# Fitting a nanobody to a DUF1952 domain

A surface that mixes greasy side chains, arginines and exposed backbone asks a binder to do several kinds of chemistry at once. It must bury hydrocarbon, accommodate positive charge and replace the hydrogen bonds of the water it displaces. Our target, a DUF1952 domain-containing protein from Chloroflexota, poses this problem to a nanobody. All structures and binding effects described here are computed, and none is measured.

Target sequence: MFERIVRGIPLWLFREYIEQIGAEGKDDGWLHGEGWRARLTQIEDFEIGSLRVGQVRLEFEGEADSVAGAMAALEPKLMRGGG

Starting nanobody: QVQLQESGGGLVQAGGSLRLSCATSTHTLSSYIFAWFRQAPGKEREFVAVLIPFLGKIDYANSVKNRFTISRDNAKNTVYLQMNSLKPEDTAVYYCAAEHLLTTTDVDGRFANWGQGTQVTVSS

Co-folded model of the target and the binder:
Amino acid sequence: MFERIVRGIPLWLFREYIEQIGAEGKDDGWLHGEGWRARLTQIEDFEIGSLRVGQVRLEFEGEADSVAGAMAALEPKLMRGGG
Amino acid sequence: QVQLQESGGGLVQAGGSLRLSCATSTHTLSSYIFAWFRQAPGKEREFVAVLIPFLGKIDYANSVKNRFTISRDNAKNTVYLQMNSLKPEDTAVYYCAAEHLLTTTDVDGRFANWGQGTQVTVSS
């Protein structure tokens, strides 16, 4: 299992990204893919100056190769490219 | 992780201008939040400016609004602080700071990555 904190992506959109890479929600509060599951938790905002930026904790569990593949598919969606 | 190196500080008379540069080791500035902080002798470090490229957001401390401008050059992997209408009160060591959009740790400060600082001295 490993964890990331992601800034600037609202929880609902983050969930959509995880579903786009092959997950379904279950009654246990996790999004389940093949060989892996992910959990998203809204946490306290990142604050700087007068700006507040949402933060979401991402937890991954599962087979190492499956989790690595899921994260590799997810990262481009999270980065969104600003430049 | 990301390495930051400030430059462009120096001695300038009140009313003058300086541009600080923050050279970064990343080729993807859009994956980071960048900020400038400053610390005068005997004072706590204070926020100056922030740039959040992936949200298109910029903010400034009230004391520097309309005088300072934060910007970036993606081709040079560099963040800038243009400082105009400088006052003696702006005298400080200026630090560039960065925080990745993805992080594995929550450190006590908001930023995990800091440059070494560059001295700005504004004479009366």
């Amino acid at each position: 299992m490993f964890e990331r904190i992601v800034r600037g992506i609202p929880l609902w959109l983050f969930r959509e990204y995880i579903e786009q890479i092959g997950a379904e929600g279950k009654d246990d509060g996790w999004l389940h893919g093949e060989g892996w599951r992910a959990r998203l938790t809204q946490i306290e905002d990142f604050e700087i100056g007068s700006l507040r930026v949402g933060q979401v904790r991402l937890e991954f569990e599962g087979e190492a190769d499956s989790v690595a593949g899921a994260m590799a598919a997810l990262e481009p969606k999270l980065m969104r490219g600003g430049g | 992780q990301v390495q930051l190196q400030e430059s462009g500080g120096g001695l300038v008379q009140a009313g003058g201008s300086l541009r600080l540069s923050c050279a970064t080791s990343t080729h993807t500035l859009s994956s980071y939040i960048f900020a400038w902080f400053r610390q005068a002798p005997g004072k706590e470090r204070e926020f100056v400016a922030v740039l959040i490229p992936f949200l298109g957001k910029i903010d400034y401390a009230n004391s520097v609004k309309n005088r300072f401008t934060i910007s970036r050059d993606n081709a040079k992997n560099t963040v800038y602080l243009q400082m105009n209408s400088l006052k003696p009160e702006d005298t400080a060591v200026y630090y560039c700071a960065a925080e990745h959009l993805l992080t594995t740790t929550d450190v006590d400060g908001r930023f995990a990555n800091w440059g070494q600082g560059t001295q700005v001295t504004v004479s009366s």

Numbering runs sequentially along each chain, without an antibody scheme, and residues belong to the binder unless marked as the target's. At the start, CDR3 pairs with the target strand carrying Ile5 and Arg7, while CDR2 and nearby residues cover the target hairpin from Phe46 to Val53. Each variant is built on the incumbent, the best design so far, and compared with it.

## The CDR loops and the strand edge

We begin with tyrosine in place of Ile52, tryptophan in place of Leu55 and tyrosine in place of Thr103. The two CDR2 residues rest on target Leu51 and Val53 respectively, and Thr103 pairs its backbone with target Ile5. With these substitutions, predicted contact with the target weakens. No reliable binding arrangement emerges, so we can only suspect that three added rings crowd the interface.

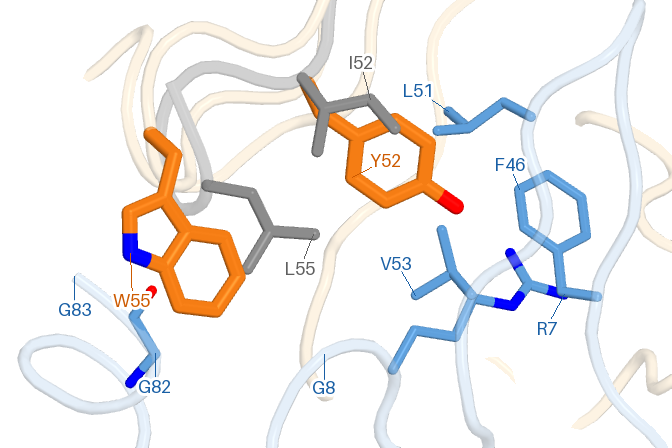
Tryptophan for Leu55 and tyrosine for Ile52 near target Leu51 and Val53, with old side chains gray, new ones orange and target residues blue. Dashes in these pictures mark polar contacts in a single prediction; some don't hold up in repeat predictions, and the text doesn't count them.

Next come asparagine in place of Ser31, arginine in place of Phe54 and valine in place of Thr103. Ser31 in CDR1 grazes target Met79, Phe54 lies against target Arg7, and Thr103 meets target Ile5. The predicted interface is likely better than the incumbent's, and all three are kept. Asn31 and Arg54 hydrogen-bond to the target backbone at Arg80 and Leu78 respectively, while Val103 preserves the strand pairing and adds packing on target Arg7. Any of these could contribute.

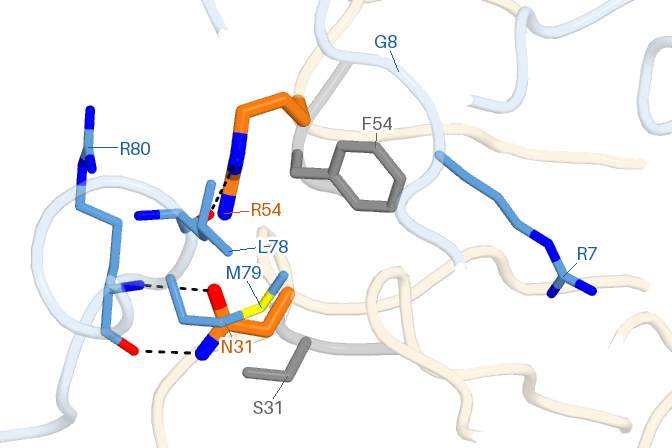
Arginine for Phe54 and asparagine for Ser31, with target Arg7, Leu78, Met79 and Arg80.

Within CDR3, we try isoleucine in place of Leu102, which touches target Arg4 and Met79, and serine in place of Thr104, which touches target Arg4. Should these be adopted, the target is expected to be held more tightly, so both carry forward. Ile102 additionally reaches target Val6 and Leu78, although CDR1 loses its hydrogen bonds to target Arg80 and Gly81. Isoleucine branches at the β carbon, which favors strand geometry and may improve the fit between the target's strand and helix.

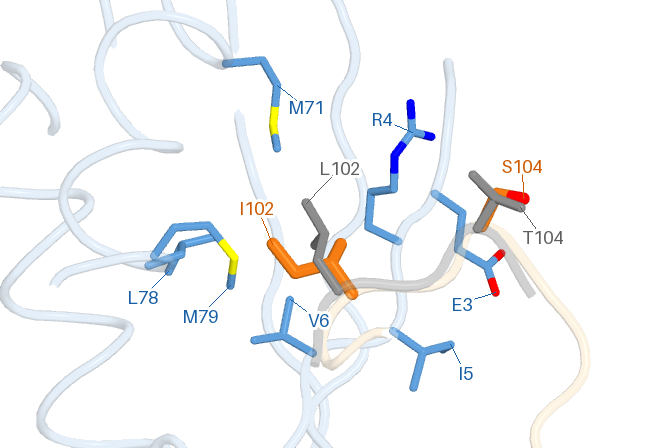
Isoleucine for Leu102 and serine for Thr104, with target Arg4, Val6, Leu78 and Met79.

## Around target Arg7 and the hairpin

This variant has lysine in place of Leu101, arginine in place of Ser104 and tryptophan in place of Phe111. These CDR3 positions contact, in order, target Arg7, target Arg4, and target Phe46 and Ile48. When all three are applied, modelled contact should weaken greatly. Lys101 keeps the backbone bond to target Arg7 but stops packing on it, Arg104 sits near the like charge of target Arg4, and Trp111 loses target Phe46. Lost hydrophobic packing is one plausible cost.

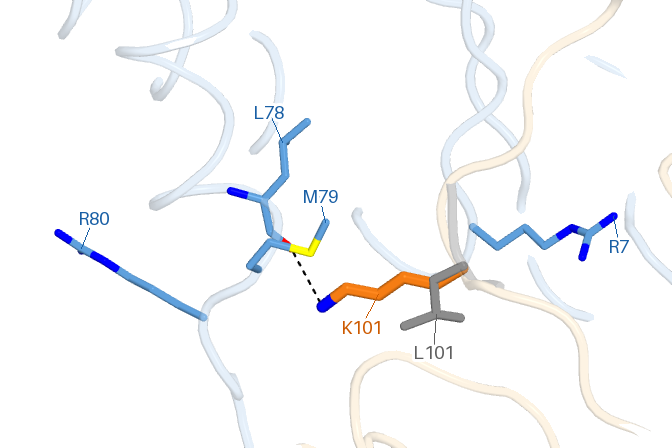
Lysine for Leu101, with target Arg7, Leu78, Met79 and Arg80.

Now take tyrosine in place of Ile58, methionine in place of Val107 and tyrosine in place of Phe111. Ile58 in CDR2 and Val107 in CDR3 only brush target Leu51 and Arg7 respectively, whereas Phe111 sits on the hairpin. The predicted interface is likely worse than the incumbent's. Tyr58 stays marginal, and neither Met107 nor Tyr111 makes lasting contact. The added hydroxyl at 111 may suit the greasy patch poorly.

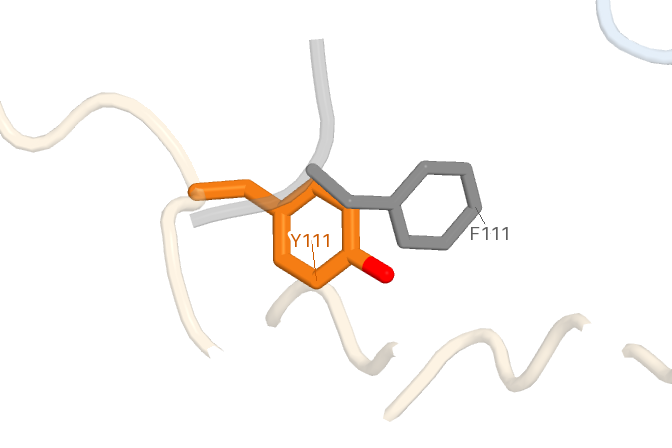
Tyrosine for Phe111, with the old binder laid onto the new pose and no target residue close enough to draw.

Consider tyrosine in place of Ile33, a CDR1 residue resting on target Phe46, with asparagine in place of Lys57, which skims target Leu51 and Arg52. Should this pair be adopted, the predicted hold on the target is far weaker. Tyr33 reaches target Arg7 and Val53 as well, but Glu99 stops packing on that arginine and His100 loses its hydrogen bond to it. The ring appears to gain contacts at its neighbors' expense.

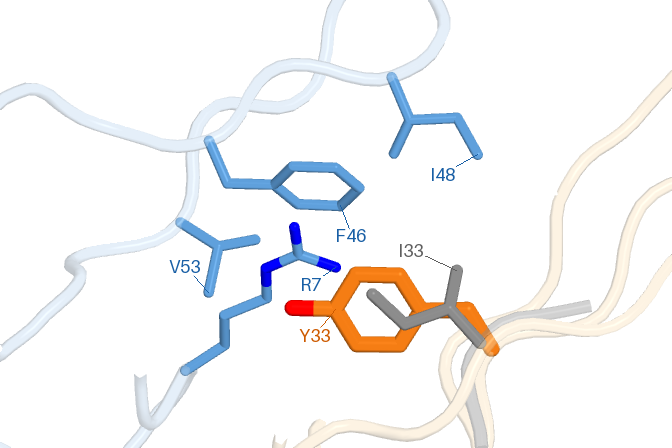
Tyrosine for Ile33, with target Arg7, Phe46, Ile48 and Val53.

Here we have aspartate in place of Ser30, asparagine in place of Val50 and tryptophan in place of Phe111. Ser30 hydrogen-bonds to the backbone of target Gly83, Val50 in CDR2 covers target Ile48 and Leu51, and Phe111 covers target Phe46 and Ile48. With these applied, computed contact should weaken sharply. Asp30 trades its bond for packing on target Arg80, Asn50 loses target Leu51, and Trp111 keeps both partners. Burying a polar amide against hydrocarbon is probably costly.

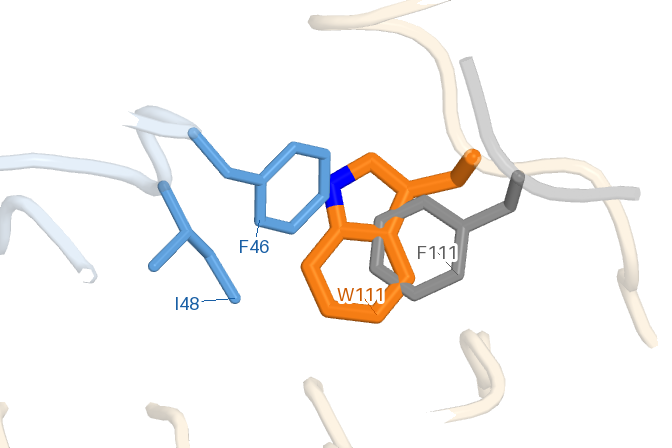
Tryptophan for Phe111, with target Phe46 and Ile48.

## CDR3 between strand and helix

We pair tyrosine in place of Ser30, the partner of target Gly83, with leucine in place of Ile102, which spans target Arg4, Val6, Leu78 and Met79. The modelled interface is likely poorer than the incumbent's. Tyr30 makes no hydrogen bond to the target, and Leu102 keeps only target Met79 while picking up target Ile9. This fits a preference for isoleucine, though the tyrosine may share responsibility.

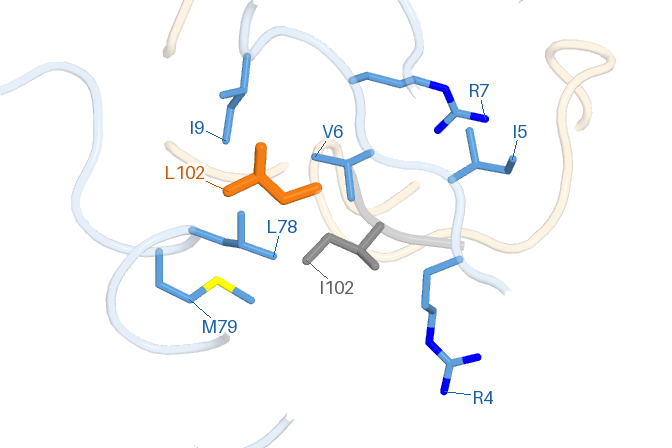
Leucine for Ile102, with target Arg4, Val6, Ile9, Leu78 and Met79.

The next variant carries leucine in place of Val50, arginine in place of Leu101 and proline in place of Gly109. Val50 sits on the hairpin, Leu101 on target Arg7, and Gly109 of CDR3 just beside target Phe46. Should these be adopted, the target is predicted to be held much more weakly. Leu50 keeps its partners, and Pro109 has none. Arg101 stops packing on target Arg7 and bonds to the backbone of target Leu78, while Arg54 loses that bond. As with lysine, a cation at 101 may compete with Arg54.

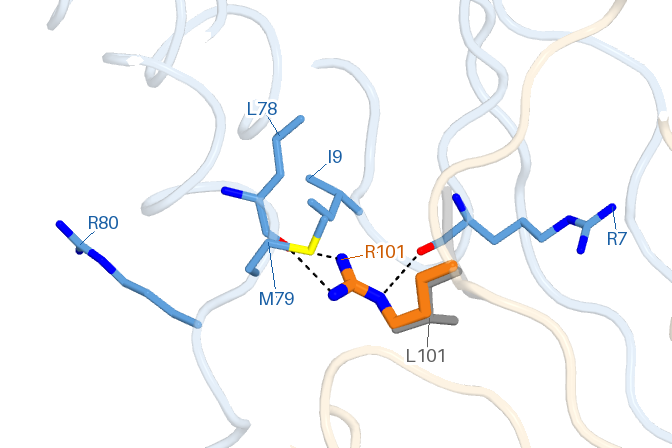
Arginine for Leu101, with target Arg7, Ile9, Leu78 and Met79.

Now we try isoleucine in place of Val103, which lies on target Ile5 and Arg7, and alanine in place of Gly109, at the fringe of target Phe46. When both are applied, predicted contact should persist about unchanged, and the incumbent stays. Ile103 reproduces valine's backbone bond and packing, while Ala109 has no stable contact. Position 103 seems to accept either β-branched hydrocarbon.

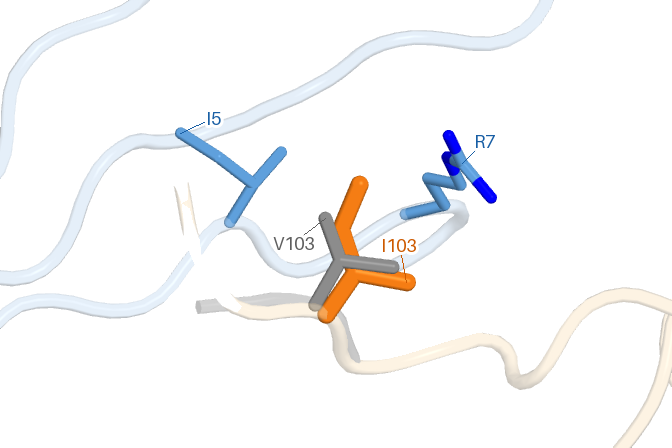
Isoleucine for Val103, with target Ile5 and Arg7.

Take asparagine in place of Pro53, phenylalanine in place of Val103 and isoleucine in place of Phe111. Pro53 in CDR2 has no regular target partner, Val103 pairs with target Ile5, and Phe111 meets the hairpin. The computed interface is likely far worse than the incumbent's. Asn53 stays clear of the target and Ile111 retains its partners, but Phe103 shifts toward target Met71, Glu75 and Leu78 and loses the strand pairing. That new packing probably cannot repay the lost backbone bond.

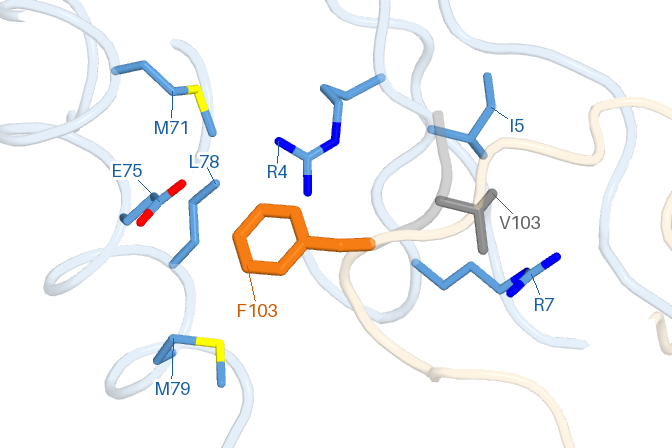
Phenylalanine for Val103, with target Ile5, Met71, Glu75 and Leu78.

Another variant has histidine in place of Asn31, which touches target Met79, and proline in place of Val103, the partner of target Ile5. Should it be adopted, the expected grip on the target is much looser. His31 gains a hydrogen bond to the backbone of target Met79. Pro103 still packs, but its backbone bond is gone. Proline has no amide hydrogen to donate, which likely explains the damage.

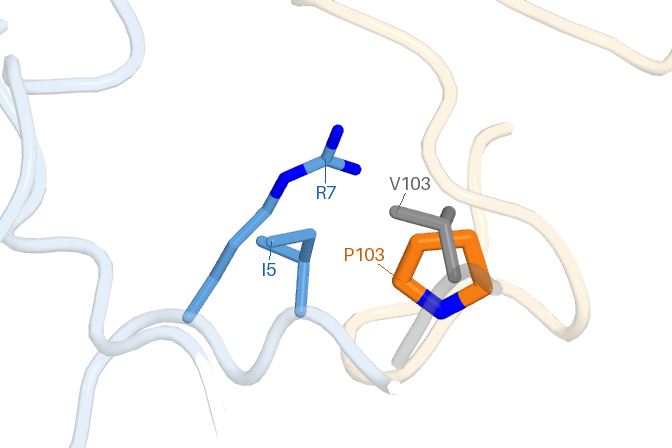
Proline for Val103, with target Ile5 and Arg7.

## The CDR1 and CDR2 face

We next place leucine in place of Ile33, over target Phe46, and methionine in place of Val50, over target Ile48 and Leu51. With these applied, modelled contact should weaken markedly. Both new residues keep the old partners, though Leu55 leaves target Val53. The contacts do little to explain so large an effect; shape may matter here as much as hydrophobicity.

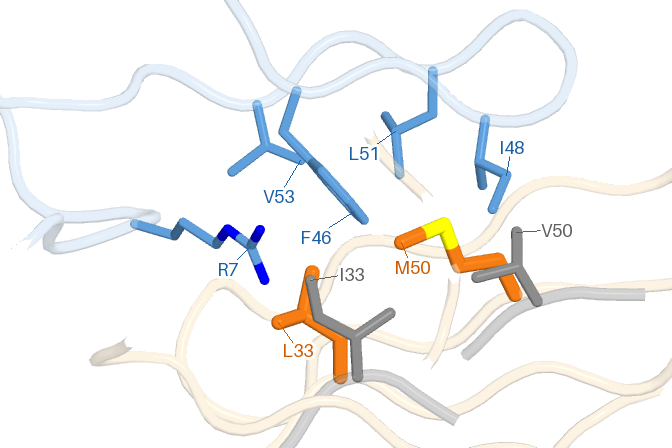
Methionine for Val50 and leucine for Ile33, with target Phe46, Ile48, Leu51 and Val53.

Consider glycine in place of Ser30, threonine in place of Asp59 and leucine in place of Ile102. Ser30 bonds to target Gly83, Asp59 in CDR2 bonds to both the backbone and side chain of target Ser50, and Ile102 lies between strand and helix. The predicted interface is likely much worse than the incumbent's. Those hydrogen bonds all disappear, and Leu102 misses target Val6 and Leu78. Threonine presumably cannot imitate a carboxylate gripping the hairpin turn, but the losses cannot be separated.

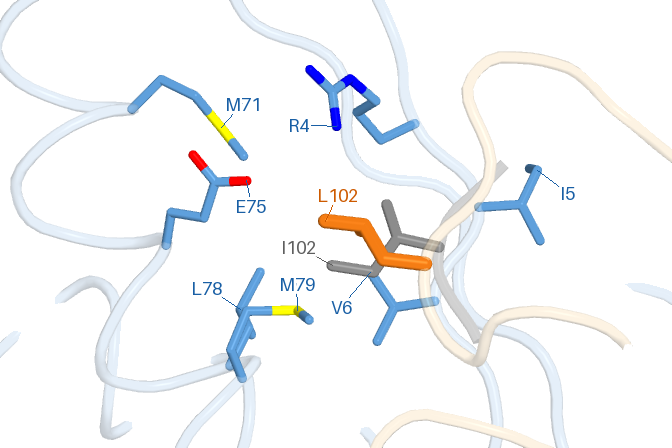
Leucine for Ile102, with target Arg4, Val6, Leu78 and Met79.

Then come arginine in place of Ile33, valine in place of Leu55 and glycine in place of Leu101. The old residues rest, in order, on target Phe46, target Gly8 and Val53, and target Arg7. Should these be adopted, the target is predicted to be held far more weakly. The complex has no dependable modelled structure. Putting a charge on a greasy contact while trimming two others plausibly removes too much support.

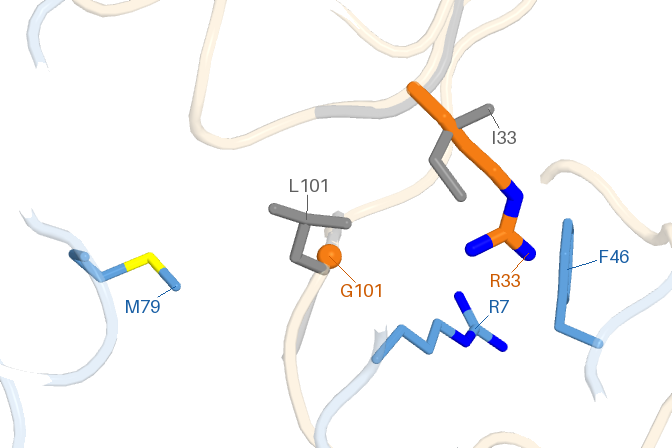
Glycine for Leu101 and arginine for Ile33, with the variant laid onto the earlier design's pose beside target Arg7, Phe46 and Met79.

## CDR3 and the rim of the site

This variant combines arginine in place of Ser104, which touches target Arg4, with serine in place of Val107, which grazes target Arg7. When the two are applied, predicted contact should strengthen, and both join the incumbent. Ser107 hydrogen-bonds to target Arg7, and Asp106 gains a bond to target Gln55. Arg104 packs on target Arg4 despite their like charges. The new polar bonds may supply the gain, and Arg104 alone seems unlikely to explain the earlier loss with Lys101 and Trp111.

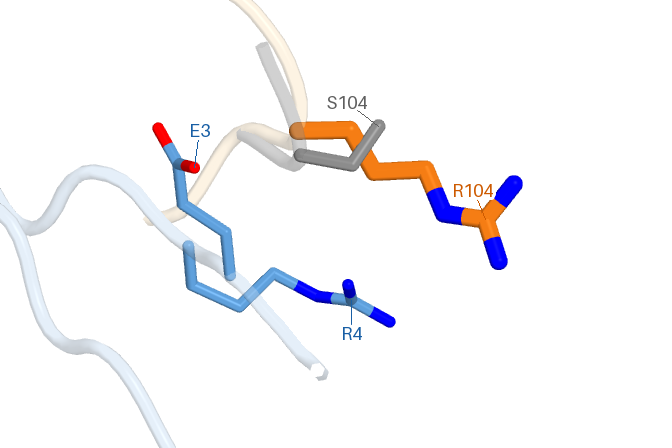
Arginine for Ser104, with target Glu3 and Arg4.

Now take leucine in place of Val50, on the hairpin, and tryptophan in place of Val103, on target Ile5 and Arg7. The computed interface is likely far worse than the incumbent's. No trustworthy docked arrangement results. Every aromatic tried at 103 and every replacement at 50 accompanies a predicted loss, so crowding at either position is possible.

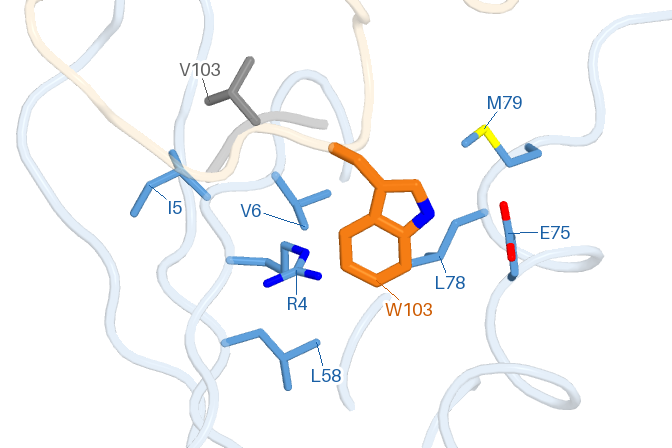
Tryptophan for Val103, with target Arg4, Ile5, Val6 and Leu78.

We try phenylalanine in place of Ile102, which contacts target Arg4, Val6, Leu78 and Met79, with serine in place of Gly109, bordering target Phe46 and Glu47. Should these be adopted, the modelled hold on the target is much weaker. Phe102 loses target Arg4, Ser109 remains peripheral, and the bonds from Asp106 and Ser107 vanish. Either substitution might displace this stretch of CDR3.

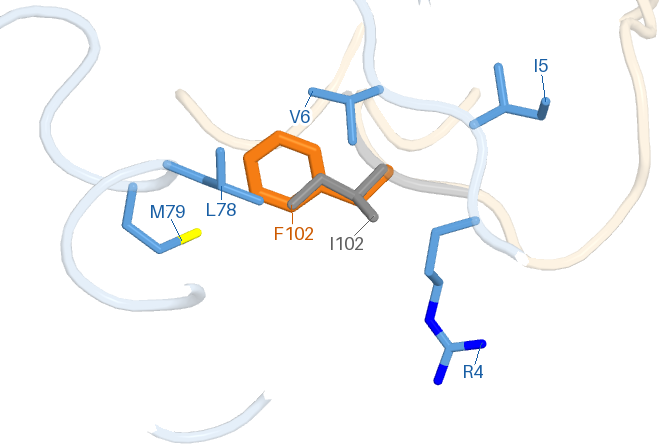
Phenylalanine for Ile102, with target Arg4, Val6, Leu78 and Met79.

Consider tyrosine in place of Thr28, proline in place of Asp59 and glutamine in place of Glu99. Thr28 in CDR1 skims the target's glycine-rich tail, Asp59 bonds to target Ser50, and Glu99 in CDR3 forms a salt bridge with target Arg7. With these applied, predicted contact should weaken severely. Tyr28 stays marginal, Pro59 loses the hydrogen bonds, and neutral Gln99 loses the salt bridge. Removing two polar anchors is the likely reason.

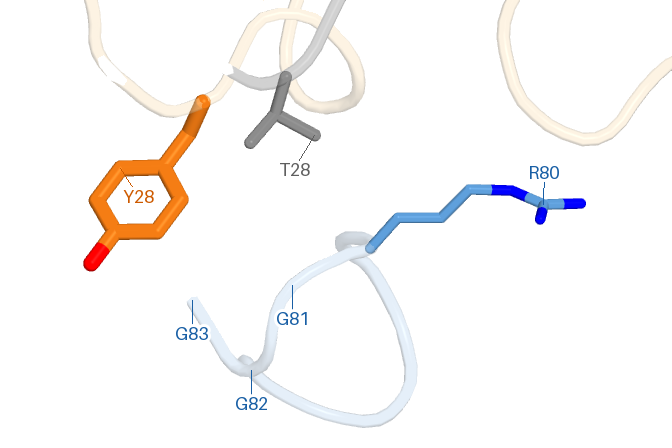
Tyrosine for Thr28, with target Arg80, Gly81, Gly82 and Gly83.

## What this target wants

The best design overall carries Asn31, Arg54, Ile102, Val103, Arg104 and Ser107. Its interface is confidently modelled and predicted to be far better than the starting one.

Final nanobody: QVQLQESGGGLVQAGGSLRLSCATSTHTLSNYIFAWFRQAPGKEREFVAVLIPRLGKIDYANSVKNRFTISRDNAKNTVYLQMNSLKPEDTAVYYCAAEHLIVRTDSDGRFANWGQGTQVTVSS

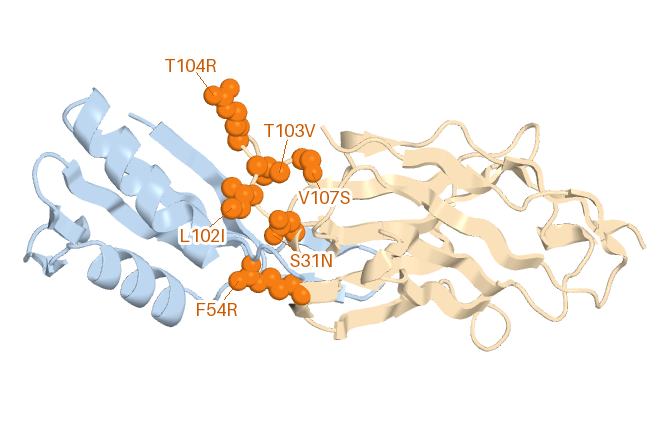
The whole final complex, with the target pale blue, the binder pale orange and side chains that differ from the start as orange spheres.

The predictions favor a CDR3 that pairs with the target strand through the backbones of positions 101 and 103. Leucine suits 101, isoleucine suits 102, and valine or isoleucine suits 103. Target Arg7 is best surrounded by the Glu99 salt bridge and hydrogen bonds from His100 and Ser107. On the hairpin, the favored designs keep closely fitted hydrophobic residues at Ile33, Phe47, Val50, Ile52 and Phe111, with Asp59 anchoring target Ser50. Near the end of the target's helix, they use Asn31 for packing and Arg54 for a backbone hydrogen bond.

The predictions disfavor aromatics or proline at 103, cations at 101, reshaping of the residues on the hairpin, and removal of either acidic anchor. Because every variant combines substitutions, these preferences are inferences from recurring patterns, and none is established by a single change.